# Shaping a nanobody against a helix-turn-helix regulator

The target is a helix-turn-helix transcriptional regulator from Bacillota, possibly a single domain of it.

Target sequence: MKRLRLIKARKSRGWTQAQTADKLGITPSFYGMIEQGARNPRLPLALAMEALFGLPASELFPDLFFGNKPNVTLPSMGHDATDKHADALDATGTE

Starting nanobody: EVQLVESGGGVVQPGGSLRLSCVASRIDFSGAGMAWYRQTPGNQRDWLATIIGDFYRTYADSVKGRFTVSRDNAKNTVYLQMNSLRPEDTALYYCRDLIYDYWGQGTLVTVSS

The predicted pose of the binder on its target:
Amino acid sequence: MKRLRLIKARKSRGWTQAQTADKLGITPSFYGMIEQGARNPRLPLALAMEALFGLPASELFPDLFFGNKPNVTLPSMGHDATDKHADALDATGTE
Amino acid sequence: EVQLVESGGGVVQPGGSLRLSCVASRIDFSGAGMAWYRQTPGNQRDWLATIIGDFYRTYADSVKGRFTVSRDNAKNTVYLQMNSLRPEDTALYYCRDLIYDYWGQGTLVTVSS
Repeated sequence: MKRLRLIKARKSRGWTQAQTADKLGITPSFYGMIEQGARNPRLPLALAMEALFGLPASELFPDLFFGNKPNVTLPSMGHDATDKHADALDATGTE
Repeated sequence: EVQLVESGGGVVQPGGSLRLSCVASRIDFSGAGMAWYRQTPGNQRDWLATIIGDFYRTYADSVKGRFTVSRDNAKNTVYLQMNSLRPEDTALYYCRDLIYDYWGQGTLVTVSS
């Protein structure tokens, strides 16, 4: 399910998916999958996206909060298929 | 409008350390993401590190383990701690505001062999 508010937020800034991925330090493919609801951000990335777009995660990823696909229920450190630079807080070894 | 000022560049021997600072002059910086880049003559700017919010930090593979990005929100400042410097790290270092895509003027780092 597409995350329409996230897509709108990006487009209102005039950013492409690739530009947005670059700002977040992740691949464009992974970012695109996040917009399509096919992949979920881990908590650090979700918080970064809140800060970047100025919107709460409940608006950016409503499916994670309001019931359609709760695989990354409120800030569980899910680790589906992300694998890039979008590291958890312990990327440098401390939490 | 955001104005970014980098500082802390200089000349250092290989294996040395420097800490760069990027000070933002606008109040709306406190919610922003910042990134560090560097550029050598004849090349495009290379991404080094990104910090967004209080907890999100990512690094290019070339600097992982040697460079650390951090921030002090009370001072509207982002830092780049550079350790174990190599001659290849010689470059002009820039900070970038990720919300509005402003860039500073850069601070020069020279690692002399």

The site centers on target D22, K23 and L24 at the end of one helix, G25 in the following loop, and a nonpolar helical face running from P44 to L52. Numbering is sequential along each chain, without an antibody scheme, and residues belong to the nanobody unless assigned to the target. All structures here are computed, and every binding outcome is a prediction rather than a measurement. Each design modifies the parent sequence, meaning the best one so far.

## G53P and I99F

G53 in CDR2 grazes target A51, and I99 in CDR3 rests against target L52. Together the mutations are expected to hurt, and no reliable pose emerges. Proline may strain the loop, or phenylalanine may crowd its neighbors.

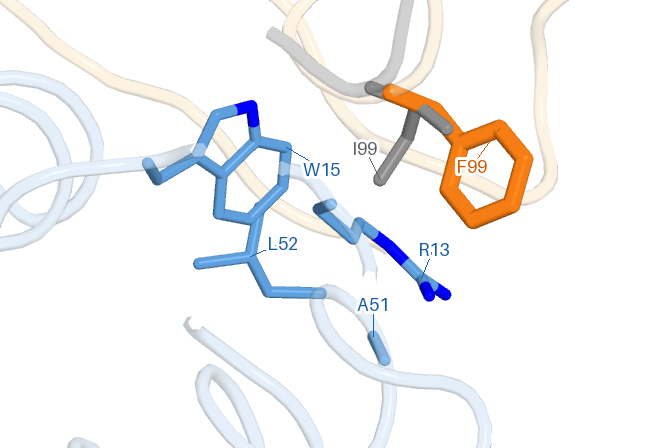
I99F near target W15 and L52, with the old side chain gray, the new one orange and target residues blue. The close-ups each come from a single predicted structure, whose polar contacts are dashed; the text goes by what most predictions agree on, which may be fewer bonds.

## Y56H and L98I

Y56 in CDR2 hydrogen-bonds to the target L24 backbone and nestles among target L24, P44, L45 and A48. L98 in CDR3 lies against target K23 and bonds to it through its own backbone. Predicted affinity is much lower, with no dependable pose. Histidine probably cannot match tyrosine's reach, though isoleucine's branching may also matter.

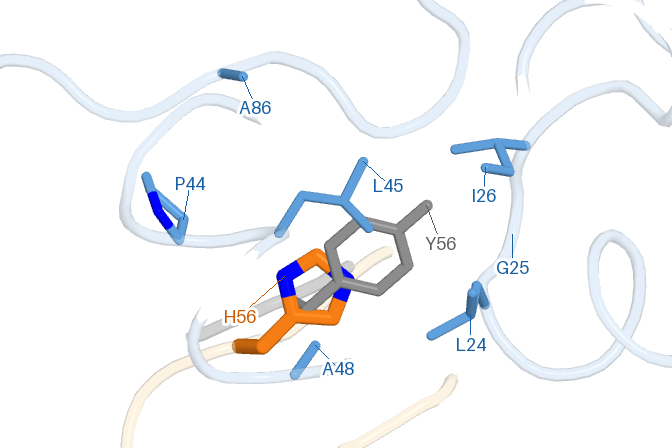
Y56H beside target L24, P44, L45 and A48.

## T58I and D101Q

T58 in CDR2 brushes target L24 and G25, while D101 in CDR3 forms a salt bridge with target K23. The pair is computed to be strongly unfavorable. The binder's placement is uncertain, but neutral glutamine cannot keep the salt bridge, a plausible cost.

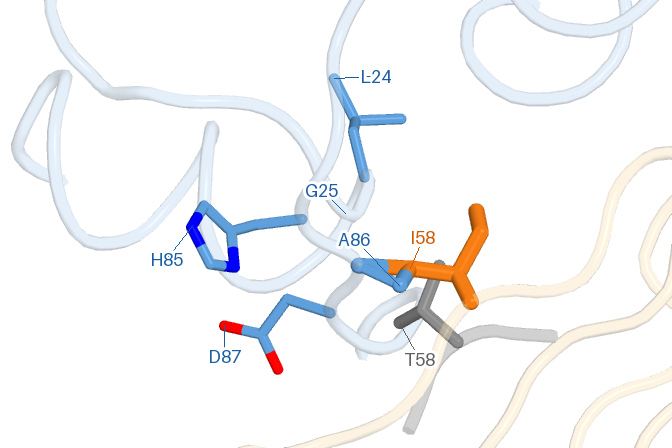
T58I beside target L24 and G25.

## I99F and D101Q

I99 contacts target L52, and D101 pairs with target K23. Replacing both is expected to hurt badly and leaves the pose unresolved. Both designs containing D101Q fare poorly, which suggests the charge matters, although neither isolates it.

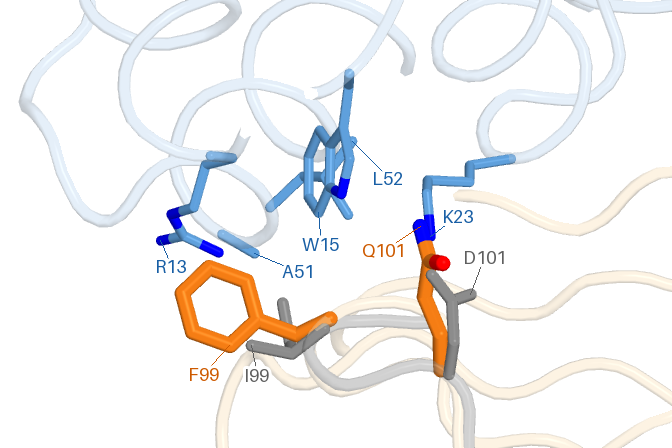
I99F and D101Q with target W15, K23 and L52.

## T58N and Y100N

T58 only skims target L24 and G25, and Y100 in CDR3 has no consistent partner. Predicted affinity is higher, and both mutations enter the parent sequence.

N58 now hydrogen-bonds to the backbone of target L24 and G25. The pose shifts, so T50 bonds to the target K23 backbone while I52 leaves target L24. An amide, able to both donate and accept hydrogen bonds, seems well suited to this exposed main chain, though Y100N may contribute too.

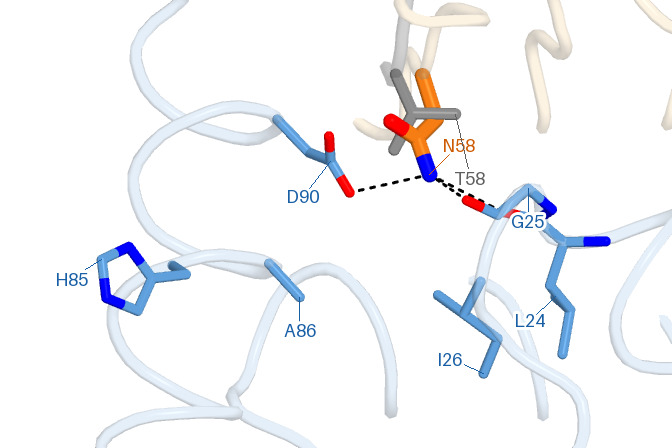
T58N beside target L24, G25 and I26.

## G33A and L98D

G33 in CDR1 makes no steady contact, whereas L98 sits against target K23. This design is computed to be far less favorable and has no trustworthy pose. Aspartate might seem a natural partner for lysine, but it gives up nonpolar surface that probably covers the lysine's aliphatic stem. Alanine could also disturb CDR1.

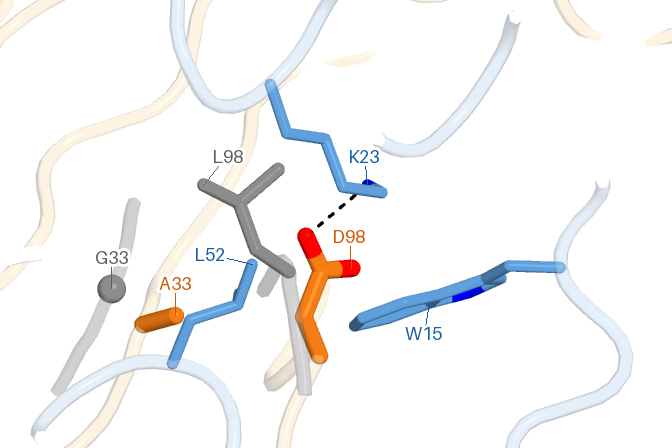
L98D and G33A with target W15, K23 and L52.

## F55V and L98N

F55 in CDR2 has no regular target contact in this parent sequence, and L98 leans on target K23. Predicted affinity drops steeply. Without a reliable complex, the loss of leucine's packing is only a tentative explanation.

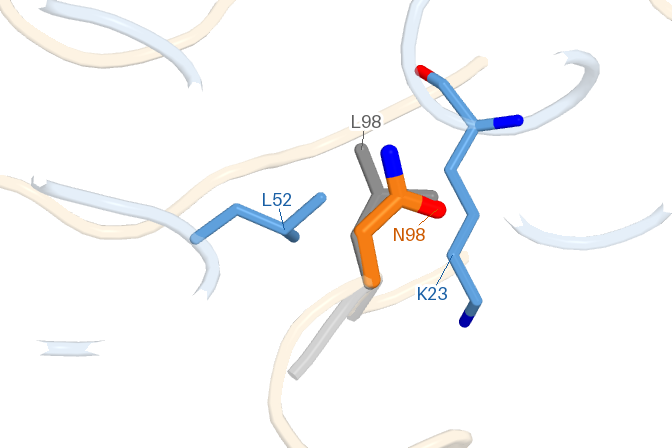
L98N near target K23 and L52.

## G31L and M34V

Both positions are in CDR1, where G31 just reaches target A51 and M34 has no steady contact. The mutations are expected to help greatly, and both join T58N and Y100N in the parent sequence.

Neither new side chain touches the target consistently, so their own contacts do not explain the gain. The pose moves, however: F55 gains packing against target L47, and the I99 backbone bonds to target R13. One or both mutations may act by repositioning the neighboring loops.

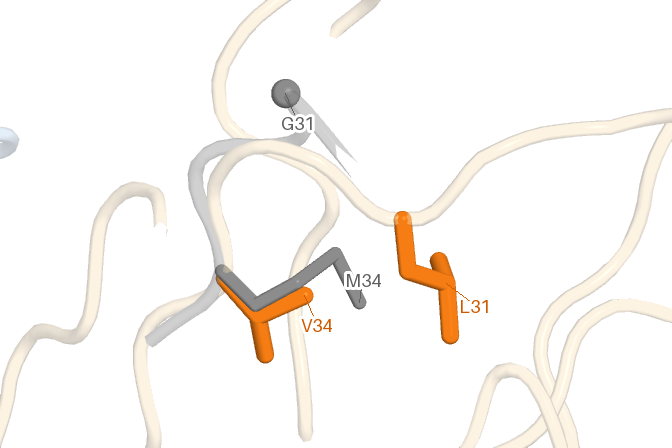
G31L and M34V, with no target residue close enough to draw.

## F55G and Y56K

F55 now covers target L47 and A48, next to the contacts of Y56 with target L24, P44, L45 and A48. The change is computed to be highly unfavorable, and no convincing pose results. Losing both rings probably uncovers the nonpolar face, where lysine's charge is also a poor match.

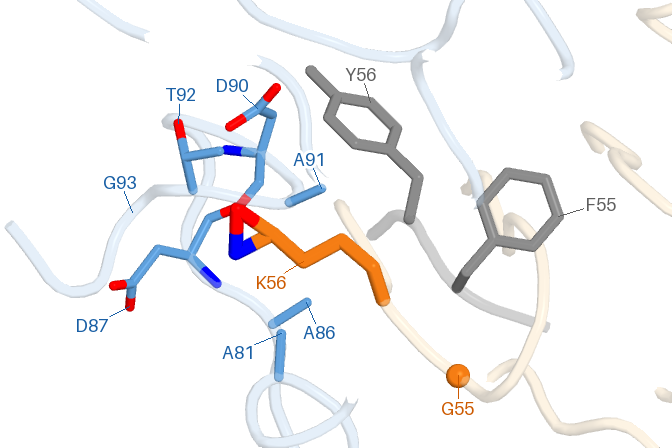
Y56K and F55G with target A86, D87 and D90.

## F55V and L98T

F55 lies over target L47 and A48, and L98 against target K23. Predicted affinity is far lower. V55 meets target P44 instead, while T98 keeps leucine's contacts. In the shifted pose, T50, N58 and I99 lose their bonds to target K23, L24 and R13, respectively, suggesting that the larger side chains help seat the whole interface.

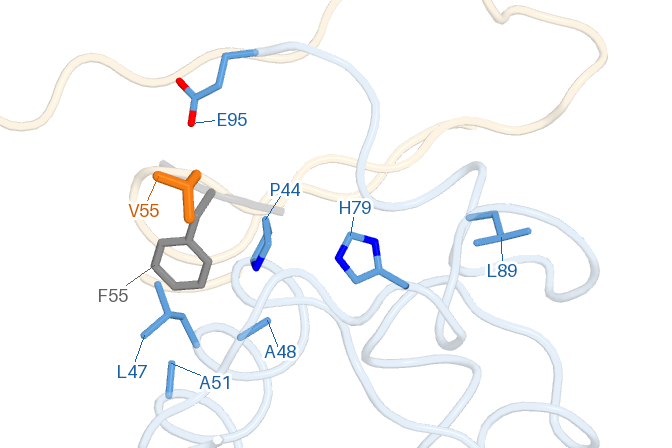
F55V beside target P44, L47 and A48.

## D54N and Y56D

D54 in CDR2 has no stable partner, while Y56 bridges target L24 and the nonpolar helix. These mutations are expected to hurt severely, and the complex is poorly defined. A short carboxylate is probably costly where an aromatic ring lay among hydrophobic groups.

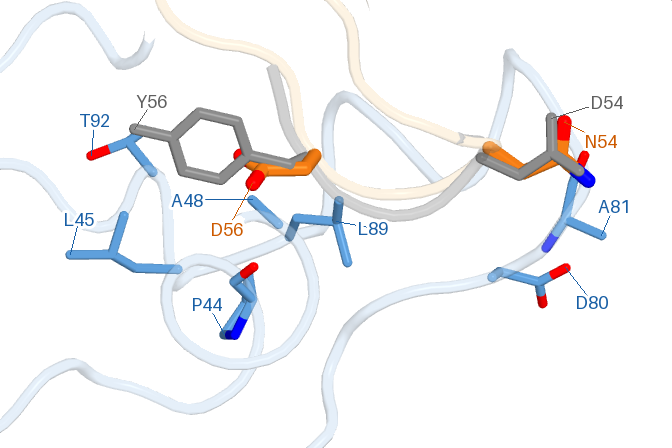
Y56D and D54N near target P44, L45 and A48.

## N58I and L98F

N58 bonds to the backbone of target L24 and G25, and L98 contacts target K23. The computed effect is strongly unfavorable. F98 retains its position's contacts, but I58, with no polar side-chain group, only grazes the target. As the pose shifts, Y37, W47 and T50 lose contacts with target D22, G25 and K23, respectively. The missing amide, the bulkier ring or both may dislodge this edge.

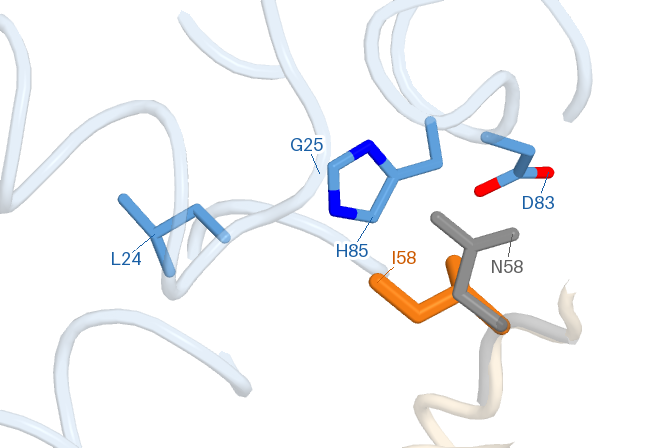
N58I beside target L24 and G25.

## I52K and F55H

I52 in CDR2 touches target A48, and F55 touches target L47 and A48. Predicted affinity falls sharply, with no settled pose. Both replacements bring polar groups to a hydrophobic surface, which likely offers little in return for the water they must shed.

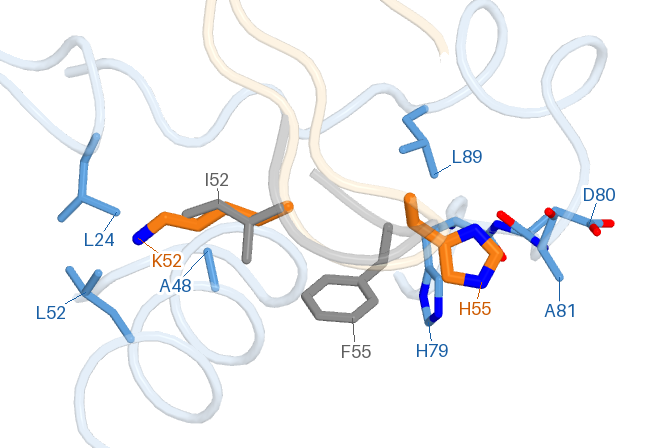
I52K and F55H near target L24, A48 and L52.

## F55L and L98D

F55 rests on target L47 and A48, and L98 on target K23. The pair is expected to hurt considerably. L55 reaches target P44 and L47, and D98 keeps the contacts with target K23 without forming a salt bridge. The binder shifts, and T50 and N58 lose their bonds to the backbone of target K23 and L24, which may account for the decline.

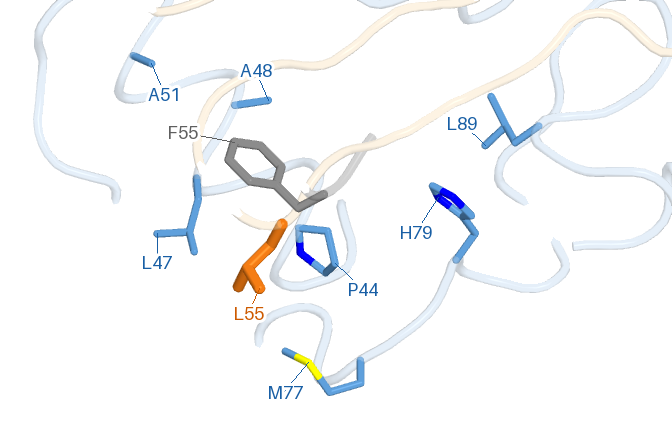
F55L beside target P44, L47 and A48.

## F55A and Y56N

Between them, F55 and Y56 cover target L24, P44, L45, L47 and A48. Predicted affinity is much lower, and the binder cannot be placed reliably. Alanine and asparagine are probably too small to span this patch.

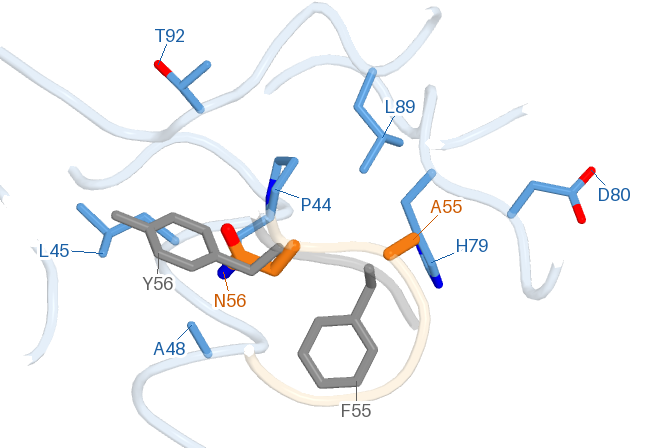
Y56N and F55A near target P44, L45 and A48.

## D54F and Y56R

D54 lacks a steady contact, whereas Y56 combines helix packing with a bond to the target L24 backbone. The design is computed to be very unfavorable and yields no clear pose. Arginine is large, but its charge likely suits this patch poorly, and a ring at position 54 does not rescue it.

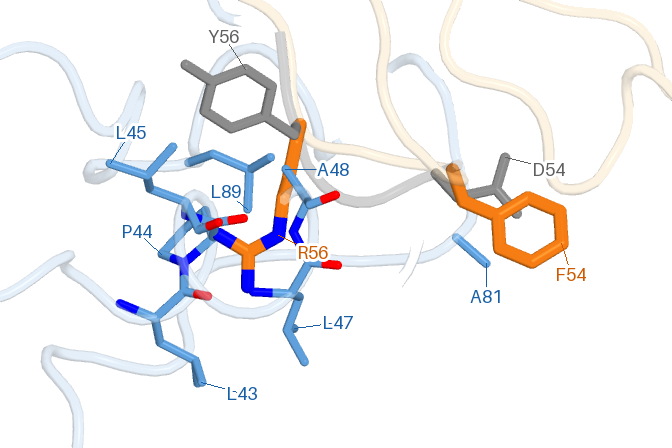
Y56R and D54F near target P44, L45, L47 and A48.

## F55V and L98N with G31L and M34V present

This pair returns in a parent sequence where F55 contacts target L47 and A48, and L98 still meets target K23. It is again expected to hurt greatly. V55 moves to target P44, and N98 adds a bond to the target K23 backbone, but T50 loses its own bond there and N58 releases target L24. The new hydrogen bond apparently cannot offset the altered seating.

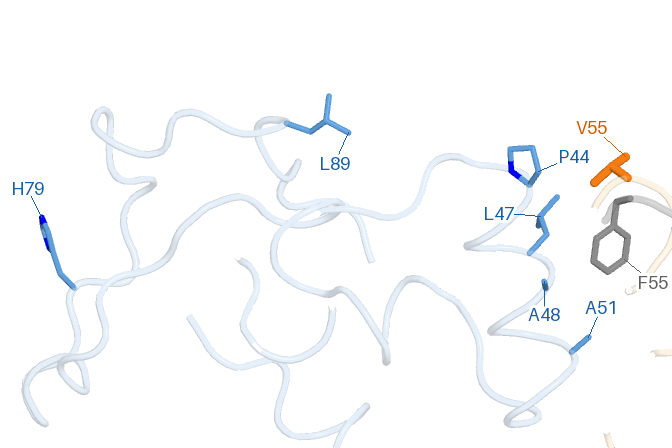
F55V near target P44, L47, A48 and A51.

## D54E and N58S

D54 has no lasting contact, while N58 bonds to the backbone of target L24 and G25. Predicted affinity is far lower. E54 also finds no partner, and in the shifted pose S58 bonds only to target G25. Serine is probably too short to bridge both residues, though an indirect effect of D54E remains possible.

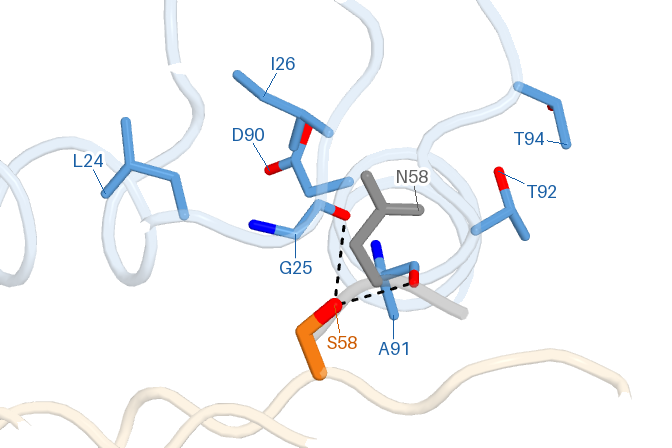
N58S beside target L24, G25 and I26.

## The design with G31L, M34V, T58N and Y100N

The best design carries these four mutations, and its predicted affinity is far higher than that of the starting nanobody, with a confidently modeled interface.

Final sequence: EVQLVESGGGVVQPGGSLRLSCVASRIDFSLAGVAWYRQTPGNQRDWLATIIGDFYRNYADSVKGRFTVSRDNAKNTVYLQMNSLRPEDTALYYCRDLINDYWGQGTLVTVSS

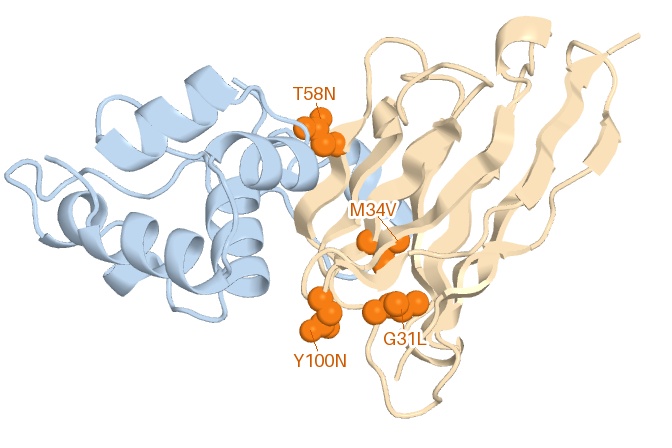
The final complex, with the target pale blue, the binder pale orange and the mutated side chains as orange spheres.

## What this target wants from a binder

The predictions favor hydrophobic cover for the target helix around P44 to A48, supplied by I52, F55 and Y56, with the tyrosine also bonding to the target L24 backbone. Along the exposed main chain of target K23 to G25, they favor neutral hydrogen-bonding side chains, T50 and N58, with W47 packed alongside. Around the target's charges, the favored design keeps R96 and Y37 for target D22, and L98 and an acidic D101 for target K23. Positions without steady contacts also deserve attention, since L31 and V34 together are computed to be highly favorable.

The predictions argue against small or charged residues at position 56, smaller or polar ones at 55, lysine at 52, losing the amide at 58, replacing leucine at 98 and neutralizing 101. Because every mutation is tested with a partner, these single-position preferences remain inferences.